The binder covers a patch of a Novosphingobium transcriptional regulator where loops rich in acidic and aromatic residues run beside short strands. It is a nanobody, with the usual three variable loops, CDR1 to CDR3, on a supporting framework.

The target: MPDPGLKIAQELMADADARHVIAELSCWYDDKIPYAREVARDIGMPVEQLRGILQRLIAGGYATYGPLFREDDGMPIGSSYWLTETGEQLRLVMPGFAQAVLSR

The starting nanobody: QVQLQESGGGLVQPGGSLRLSCAASGSISSFHRIGWYRQAPGKQREQVATIRINGRLNYADSVKGRFTISRDNAKNTVYLQMNSLKPEDTAVYYCNAWFLGPGGRLAISWGQGTQVTVSS

Backbone model:
């Protein structure tokens, strides 16, 4: 029987829009982590489609949802999404990811 | 879960220097960012200097050229070297860290603060 996580990874890799989201999503250590609607705008995707992909990423353990803090005073200012370490590993092995980054 | 302990505050004359220390209970090389904030009486807390995990440093404009932030990863300690101190630098200085907490979520921790007073 296939691993359920492997099935989720295979379905994500077959979906070009999901690959686009994985390629562009922030990591926890990035200087700025944009909100979902900003990600949707930047990649040209309807926000509800982006949300659906993010839910699939979370279900697979490739992304998480958490708080953001204001740099000036440390107050919580909202929440957003970023890749988990497993999601970063999935991104690194995506077909064409390194080539797409280099061609930019 | 991450605890931060400041030390090195005190009373100093204008033009003097102080070095603040912040000892952390966790490895500071794996924090999203760590640094210093300050709050003067009757004012809002403000960022002074931070080190990000990628090594980038940020300073408030009012301290650039006078203050230097640094870290010693082996001692899990961050320092703030404060030179050419002015009365306007009088404040409680707080260490602050952003780190990866349970569930892979960002979390924040504050120290208790250390008083710096710059006065004749």

Residues are numbered sequentially along each chain, with no antibody scheme. All structures here are computed, and every verdict on binding comes from a prediction about the interface, not a measurement. A script picks the swaps, always in the nanobody, and each candidate is built on and compared with the best design so far.

## Lysine at 33

R33K changes a CDR1 arginine that packs on the target's E71, forms a salt bridge with it and hydrogen-bonds to the backbone of target D31. Is this candidate a poorer binder?

Yes, it is predicted to be far poorer, with no reliable placement on the target. Lysine keeps the charge, so arginine's reach and branched tip probably matter.

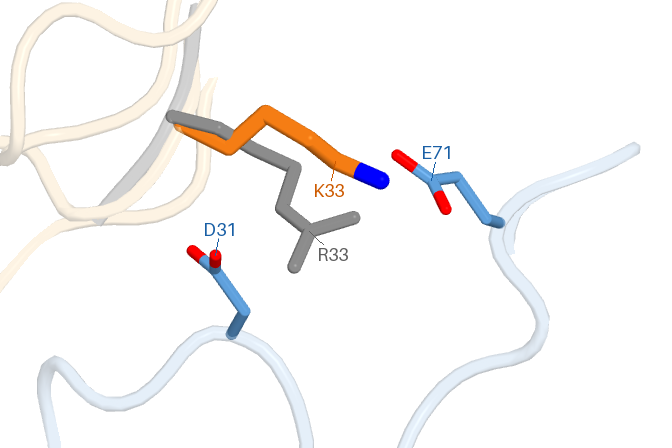
R33K, overlaid on the earlier pose near target D31 and E71, with the old side chain gray, the new one orange and target residues blue. Each close-up shows one of several predicted models, with close polar atoms joined by dashes; the text counts only contacts that most of the models share.

## Leucine at 33

R33L gives the same partner of target D31 and E71 a hydrophobic side chain. How does that change binding?

It erodes predicted binding severely, and no convincing complex forms. Leucine can make neither the salt bridge nor the side-chain hydrogen bond, which again suggests this acidic spot favors arginine.

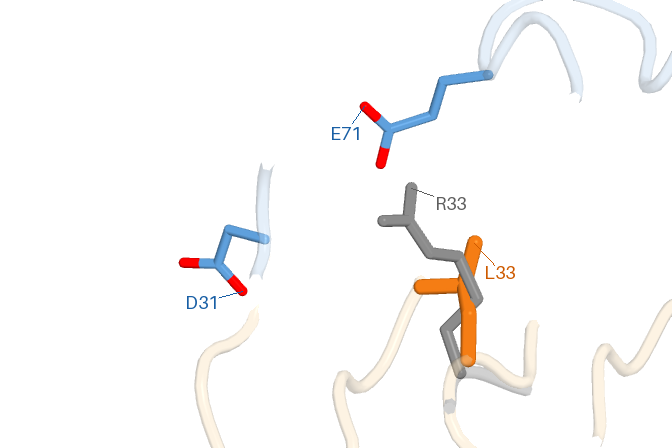
R33L, overlaid on the earlier pose near target D31 and E71.

## Phenylalanine at 107

A107F enlarges a CDR3 alanine that only grazes the target's F69. Would this candidate outcompete the best design so far?

No, it would be expected to lose badly. Its pose is uncertain, perhaps because there is no room for a ring here.

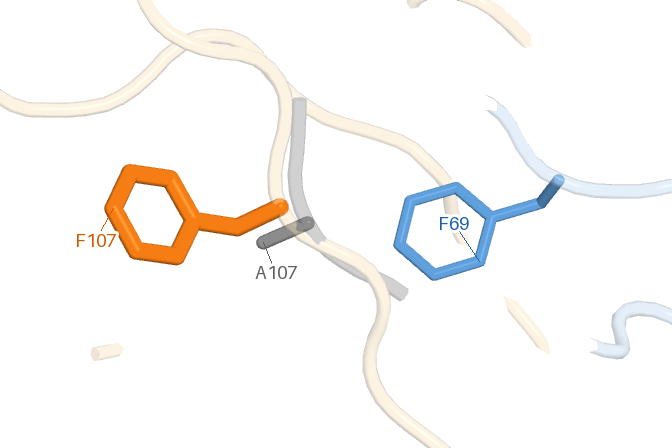
A107F beside target F69.

## Leucine at 53

I53L rearranges a CDR2 side chain that rests on the target's W28 and Y29. What happens to binding?

Predicted binding drops sharply, and the nanobody finds no settled position. The two residues are equally large and similarly greasy, so the fit against these rings may depend on where the side chain branches.

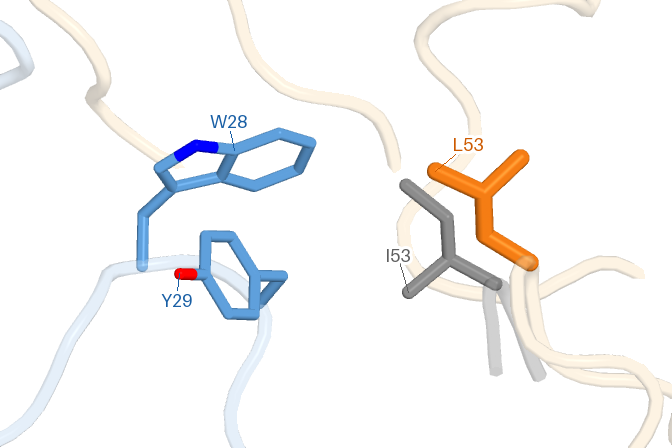
I53L, overlaid on the earlier pose near target W28 and Y29.

## Methionine at 105

R105M replaces a CDR3 arginine lying against the target's G66 and P67. Does that make a poorer binder?

Yes, much poorer in the prediction, with no trustworthy pose. Methionine could in principle pack similarly, so the contacts don't explain the loss.

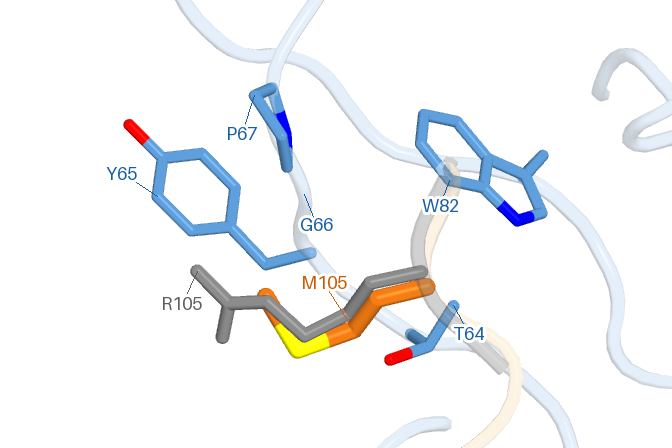
R105M beside target T64, Y65, G66, P67 and W82.

## Proline at 100

L100P alters a CDR3 leucine that leans on the target's W28. What does it do to binding?

It greatly weakens modelled binding and leaves the docking unresolved. Proline reaches less far and restricts the backbone, so it may both lose the contact and distort the loop.

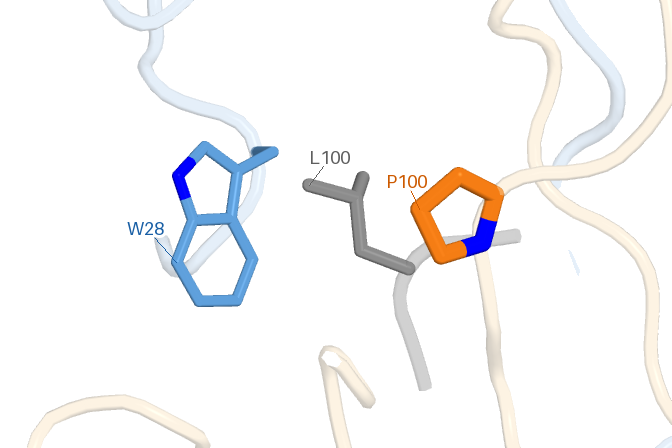
L100P beside target W28.

## Glutamine at 31

F31Q makes a CDR1 residue polar where it just brushes the target's W28. Would this candidate win the competition for the target?

No, it is predicted to fall far behind, without a dependable pose. So faint a contact hardly accounts for that, though the ring might support the nanobody's own loop.

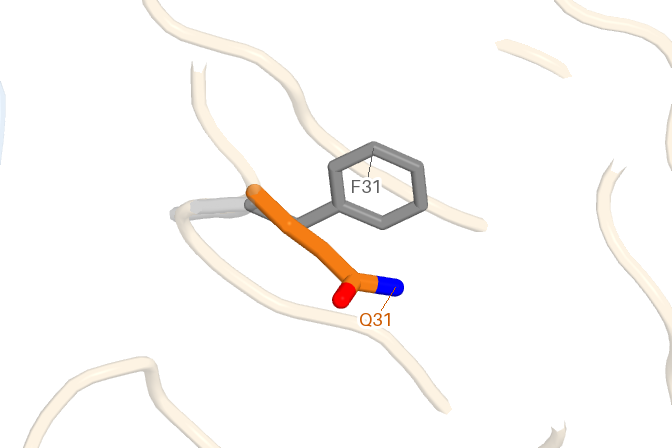
Close-up of F31Q, overlaid on the earlier pose.

## Swaps at 30, 50, 100 and 106

This candidate combines S30F, T50N, L100F and L106V. The nanobody's S30 skims target W28, T50 has no lasting contact, L100 packs on W28, and L106 packs on target W82. Where does binding go?

Steeply down, by prediction, and no clear binding mode emerges. Packing around the target's tryptophans may be upset, but no single swap can be blamed.

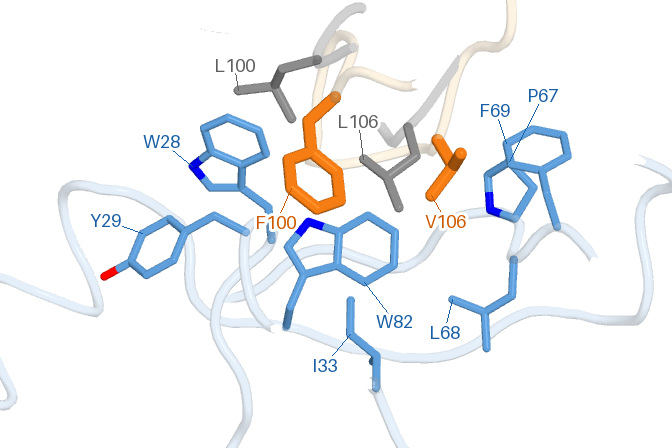
L106V and L100F, overlaid on the earlier pose near target residues including W28 and W82.

## Swaps at 32, 33, 53 and 105

Here H32Y joins R33H, I53L and R105K. The nanobody's H32 and I53 both press on target W28 and Y29, and H32 also hydrogen-bonds to the backbone of target D30. R33 engages target D31 and E71, while R105 lies on G66 and P67. Is this a poorer binder?

Yes, by a wide predicted margin, and its placement is unreliable. That fits the earlier losses from I53L and from replacing R33, and says little about the other swaps.

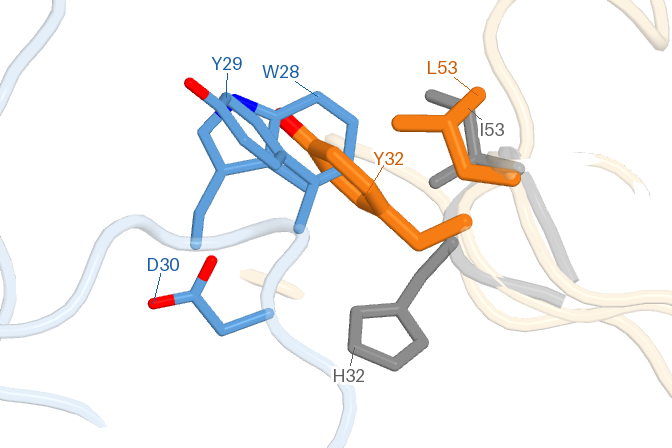
H32Y and I53L, overlaid on the earlier pose near target W28, Y29 and D30.

## Swaps at 32, 56, 99 and 106

H32F, R56Y, F99Y and L106W all install aromatic side chains. H32 touches target W28, Y29 and D30, R56 forms a salt bridge with target D31, F99 has no steady partner, and L106 meets target W82. How do they affect binding?

They cut computed binding drastically, leaving no credible pose. Lost polar contacts or crowding near W82 could each be responsible.

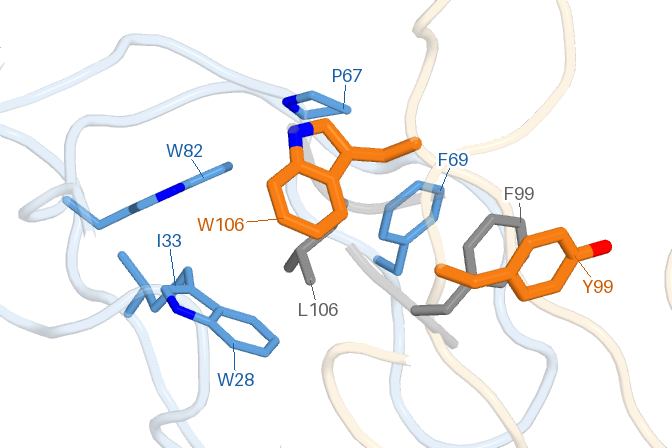
L106W and F99Y near target W28, I33, P67, F69 and W82.

## Isoleucine at 50

T50I replaces a CDR2 threonine that makes no steady contact with the target. Would this candidate outcompete the best design so far?

Yes, the prediction says it would, and T50I is carried forward. I50 makes no steady contact either. Elsewhere, the nanobody's framework Q47 gains a hydrogen bond to the backbone of target E71, while R52 stops packing on target D31 and R105 on target P67. The benefit is probably indirect, perhaps a small change in how the nanobody sits.

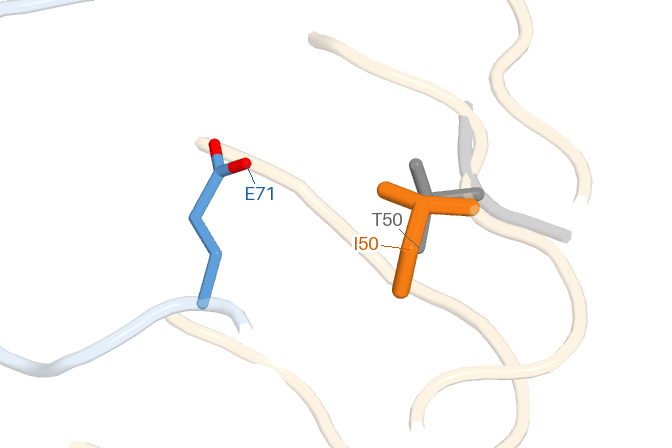
T50I near target E71.

## Tyrosine at 104

G104Y adds a side chain to a CDR3 glycine whose backbone hydrogen-bonds to the target's W82. What happens to binding?

It is predicted to go up, and G104Y joins T50I in the best design so far. Y104 keeps the backbone bond and packs on target W28, W82, L83, T84 and E85. It also hydrogen-bonds to target E88 and the backbone of E85. Tyrosine likely suits this spot because its ring covers surface that glycine leaves bare, while its hydroxyl reaches polar partners on a helix.

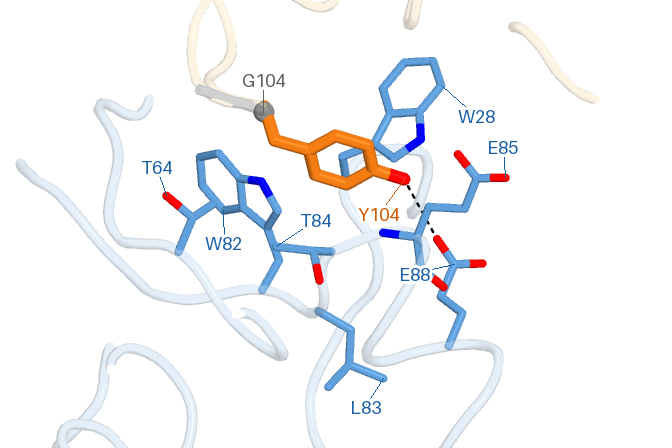
G104Y among target W28, T64, W82, L83, T84, E85 and E88.

## Swaps at 32, 53, 104 and 107

This candidate carries H32Y, I53Y, Y104H and A107I. H32 and I53 share target W28 and Y29, Y104 spans target W28 and the stretch from W82 to E88, and A107 grazes target F69. Is it a poorer binder?

Yes, it is modelled as far poorer, with no stable docking. Histidine probably cannot match tyrosine's reach, and positions 53 and 107 have already proved sensitive, so the causes are tangled.

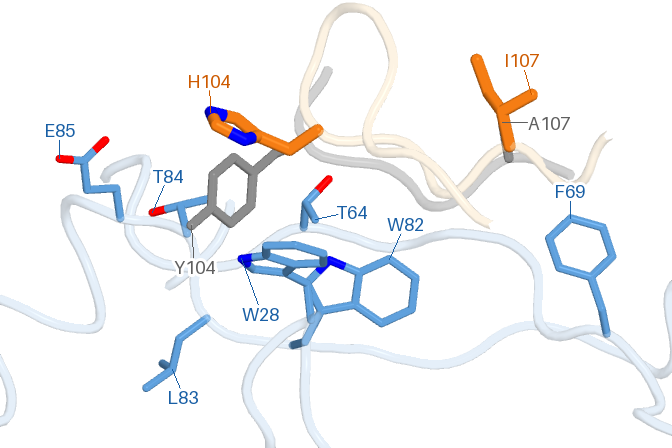
Y104H and A107I, overlaid on the earlier pose near target residues including F69, W82 and E85.

## Glutamine at 103

G103Q changes the neighboring CDR3 glycine, whose backbone hydrogen-bonds to the target's T64. How does binding respond?

It erodes heavily in the prediction. Q103 keeps that bond and adds nothing, so the contacts offer no explanation. The loop may need a backbone shape that comes easily only to glycine.

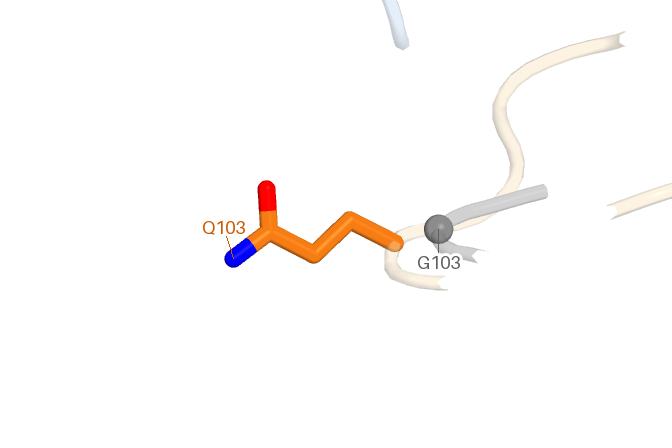
Close-up of G103Q.

## Swaps at 30, 32, 104 and 106

S30P, H32L, Y104S and L106F arrive together. S30 brushes target W28, H32 meets target W28, Y29 and D30, Y104 reaches across to target E85 and E88, and L106 rests on W82. Would this candidate come out ahead?

No, it would be expected to trail by a long way, and its pose is in doubt. Losing the tyrosine ring is a plausible cause, though any of the swaps could contribute.

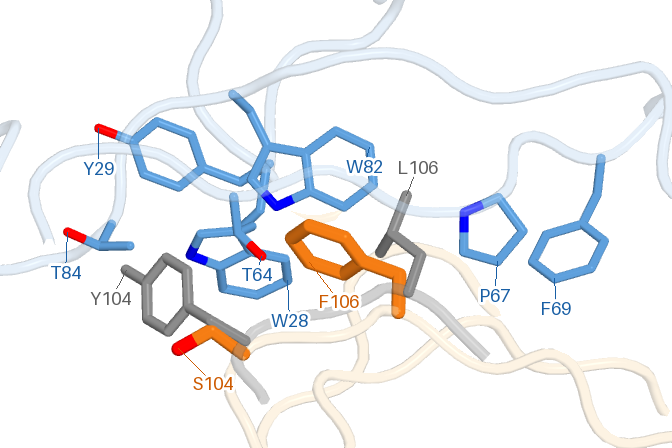
Y104S and L106F, overlaid on the earlier pose near target residues including W28, F69 and W82.

## Swaps at 32, 105, 106 and 108

Next come H32K, R105S, L106I and I108V. H32 packs on target W28 and Y29 and bonds to the D30 backbone. R105 lies on target G66 and P67 and now bonds to the Y65 backbone. L106 touches target W82, and I108 target F69 and G74. What happens to binding?

Predicted binding rises, and all four swaps are kept. K32 retains the histidine's contacts and adds a hydrogen bond to the backbone of target W28. I106 reaches both F69 and W82, V108 holds only F69, and S105 merely skims the target. The nanobody's W110 picks up target G74, while Y104 stops packing on W82.

Lysine may suit the acidic loop, and isoleucine may fit better between the rings, but neither is tested alone. Evidently position 105 can do without arginine, at least in this combination.

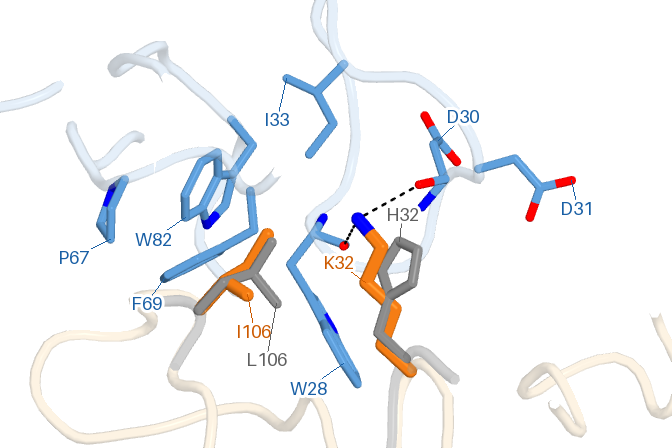
H32K and L106I near target residues including W28, D30, F69 and W82.

## Swaps at 30, 32, 52 and 105

This candidate has S30G, K32E, R52Y and S105Y. S30 and S105 touch the target only lightly, K32 bonds to the backbone of target W28 and D30, and R52 forms a salt bridge with target E71. Is it a poorer binder?

Yes, predicted binding is far weaker, and no firm pose appears. Removing positive charges and adding a negative one beside acidic loops is a likely cause, though the swaps cannot be separated.

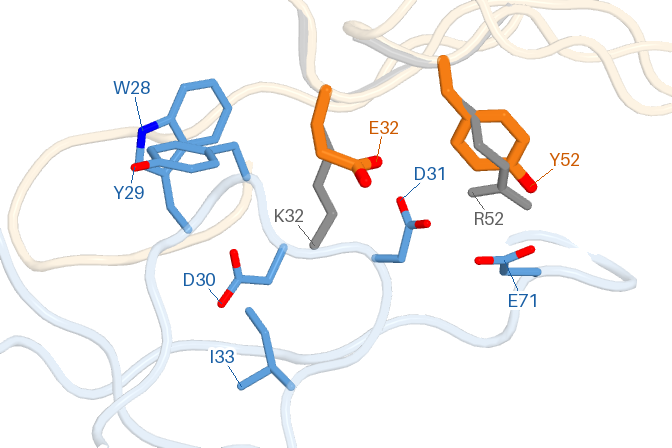
K32E and R52Y, overlaid on the earlier pose near target residues including D30, D31 and E71.

## Leucine at 104

Y104L replaces the tyrosine that packs on target W28, L83, T84 and E85 and hydrogen-bonds to W82, E85 and E88. How does this change binding?

It lowers computed binding greatly. L104 keeps only the backbone bond to W82 and packing on T84. The nanobody's I106 gains target W28, but Q47 loses a backbone bond with target D72, and W110 loses G74. Hydrophobic bulk alone seems a poor substitute for a ring tipped with a hydroxyl.

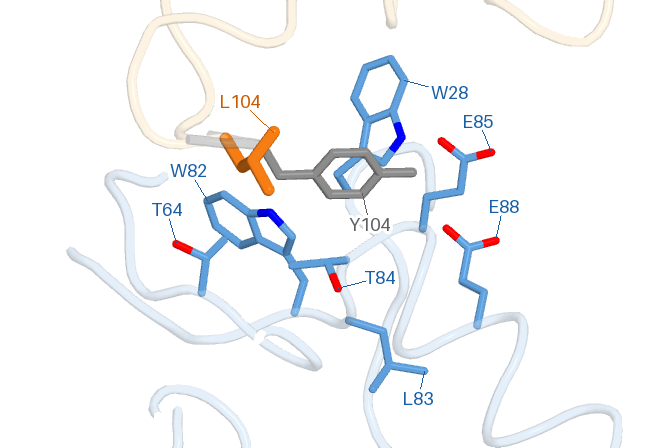
Y104L among target W28, T64, W82, L83, T84, E85 and E88.

## Swaps at 32, 100, 104 and 106

K32S, L100Q, Y104G and I106L are made together. K32, L100 and Y104 all pack on target W28, among other contacts for K32 and Y104, and I106 sits against target F69 and W82. Would this candidate outcompete the best design so far?

No, it is predicted to lose heavily, with no well-defined complex. Stripping so much packing from W28 could explain it, although no swap is isolated.

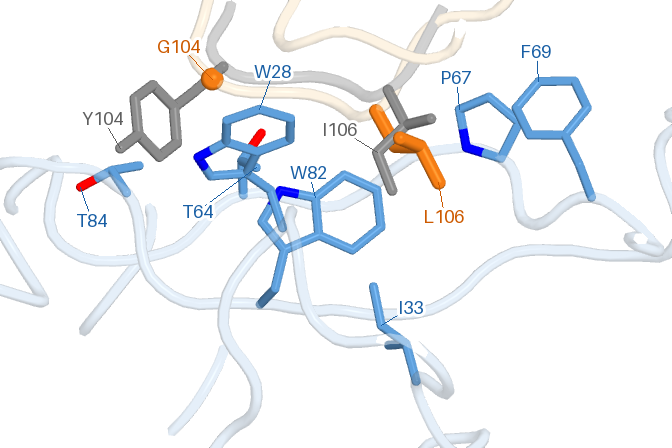
Y104G and I106L, overlaid on the earlier pose near target residues including W28, F69 and W82.

## What this target wants

The overall best design carries H32K, T50I, G104Y, R105S, L106I and I108V. It is predicted to bind far better than the start, with a confidently modelled interface.

Its sequence: QVQLQESGGGLVQPGGSLRLSCAASGSISSFKRIGWYRQAPGKQREQVAIIRINGRLNYADSVKGRFTISRDNAKNTVYLQMNSLKPEDTAVYYCNAWFLGPGYSIAVSWGQGTQVTVSS

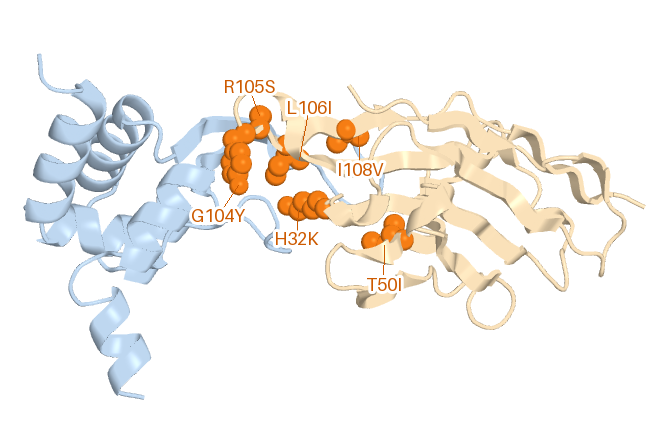
The whole final complex, with the target pale blue, the nanobody pale orange and side chains that differ from the start as orange spheres.

The predictions favor positive side chains facing the target's acidic loops. The nanobody's R33 and R52 pair with target E71, R56 pairs with D31, and K32 bonds to the nearby backbone. Framework residues Y37, Q47 and W110 also hold the target loop from E71 to G74.

They favor closely fitted hydrophobic groups on the target's rings: the nanobody's I53 on W28 and Y29, L100 on W28, W98 and V108 on F69, and I106 on F69 and W82. At 104 they prefer tyrosine, which links W28 to the helix bearing E85 and E88, and isoleucine at 50 helps without steadily touching the target.

They argue against replacing the nanobody's R33 or Y104, adding bulk at G103 or A107, or putting proline at 100, methionine at 105 or glutamine at 31. Even swaps as mild as R33K and I53L are predicted to be very costly on this surface.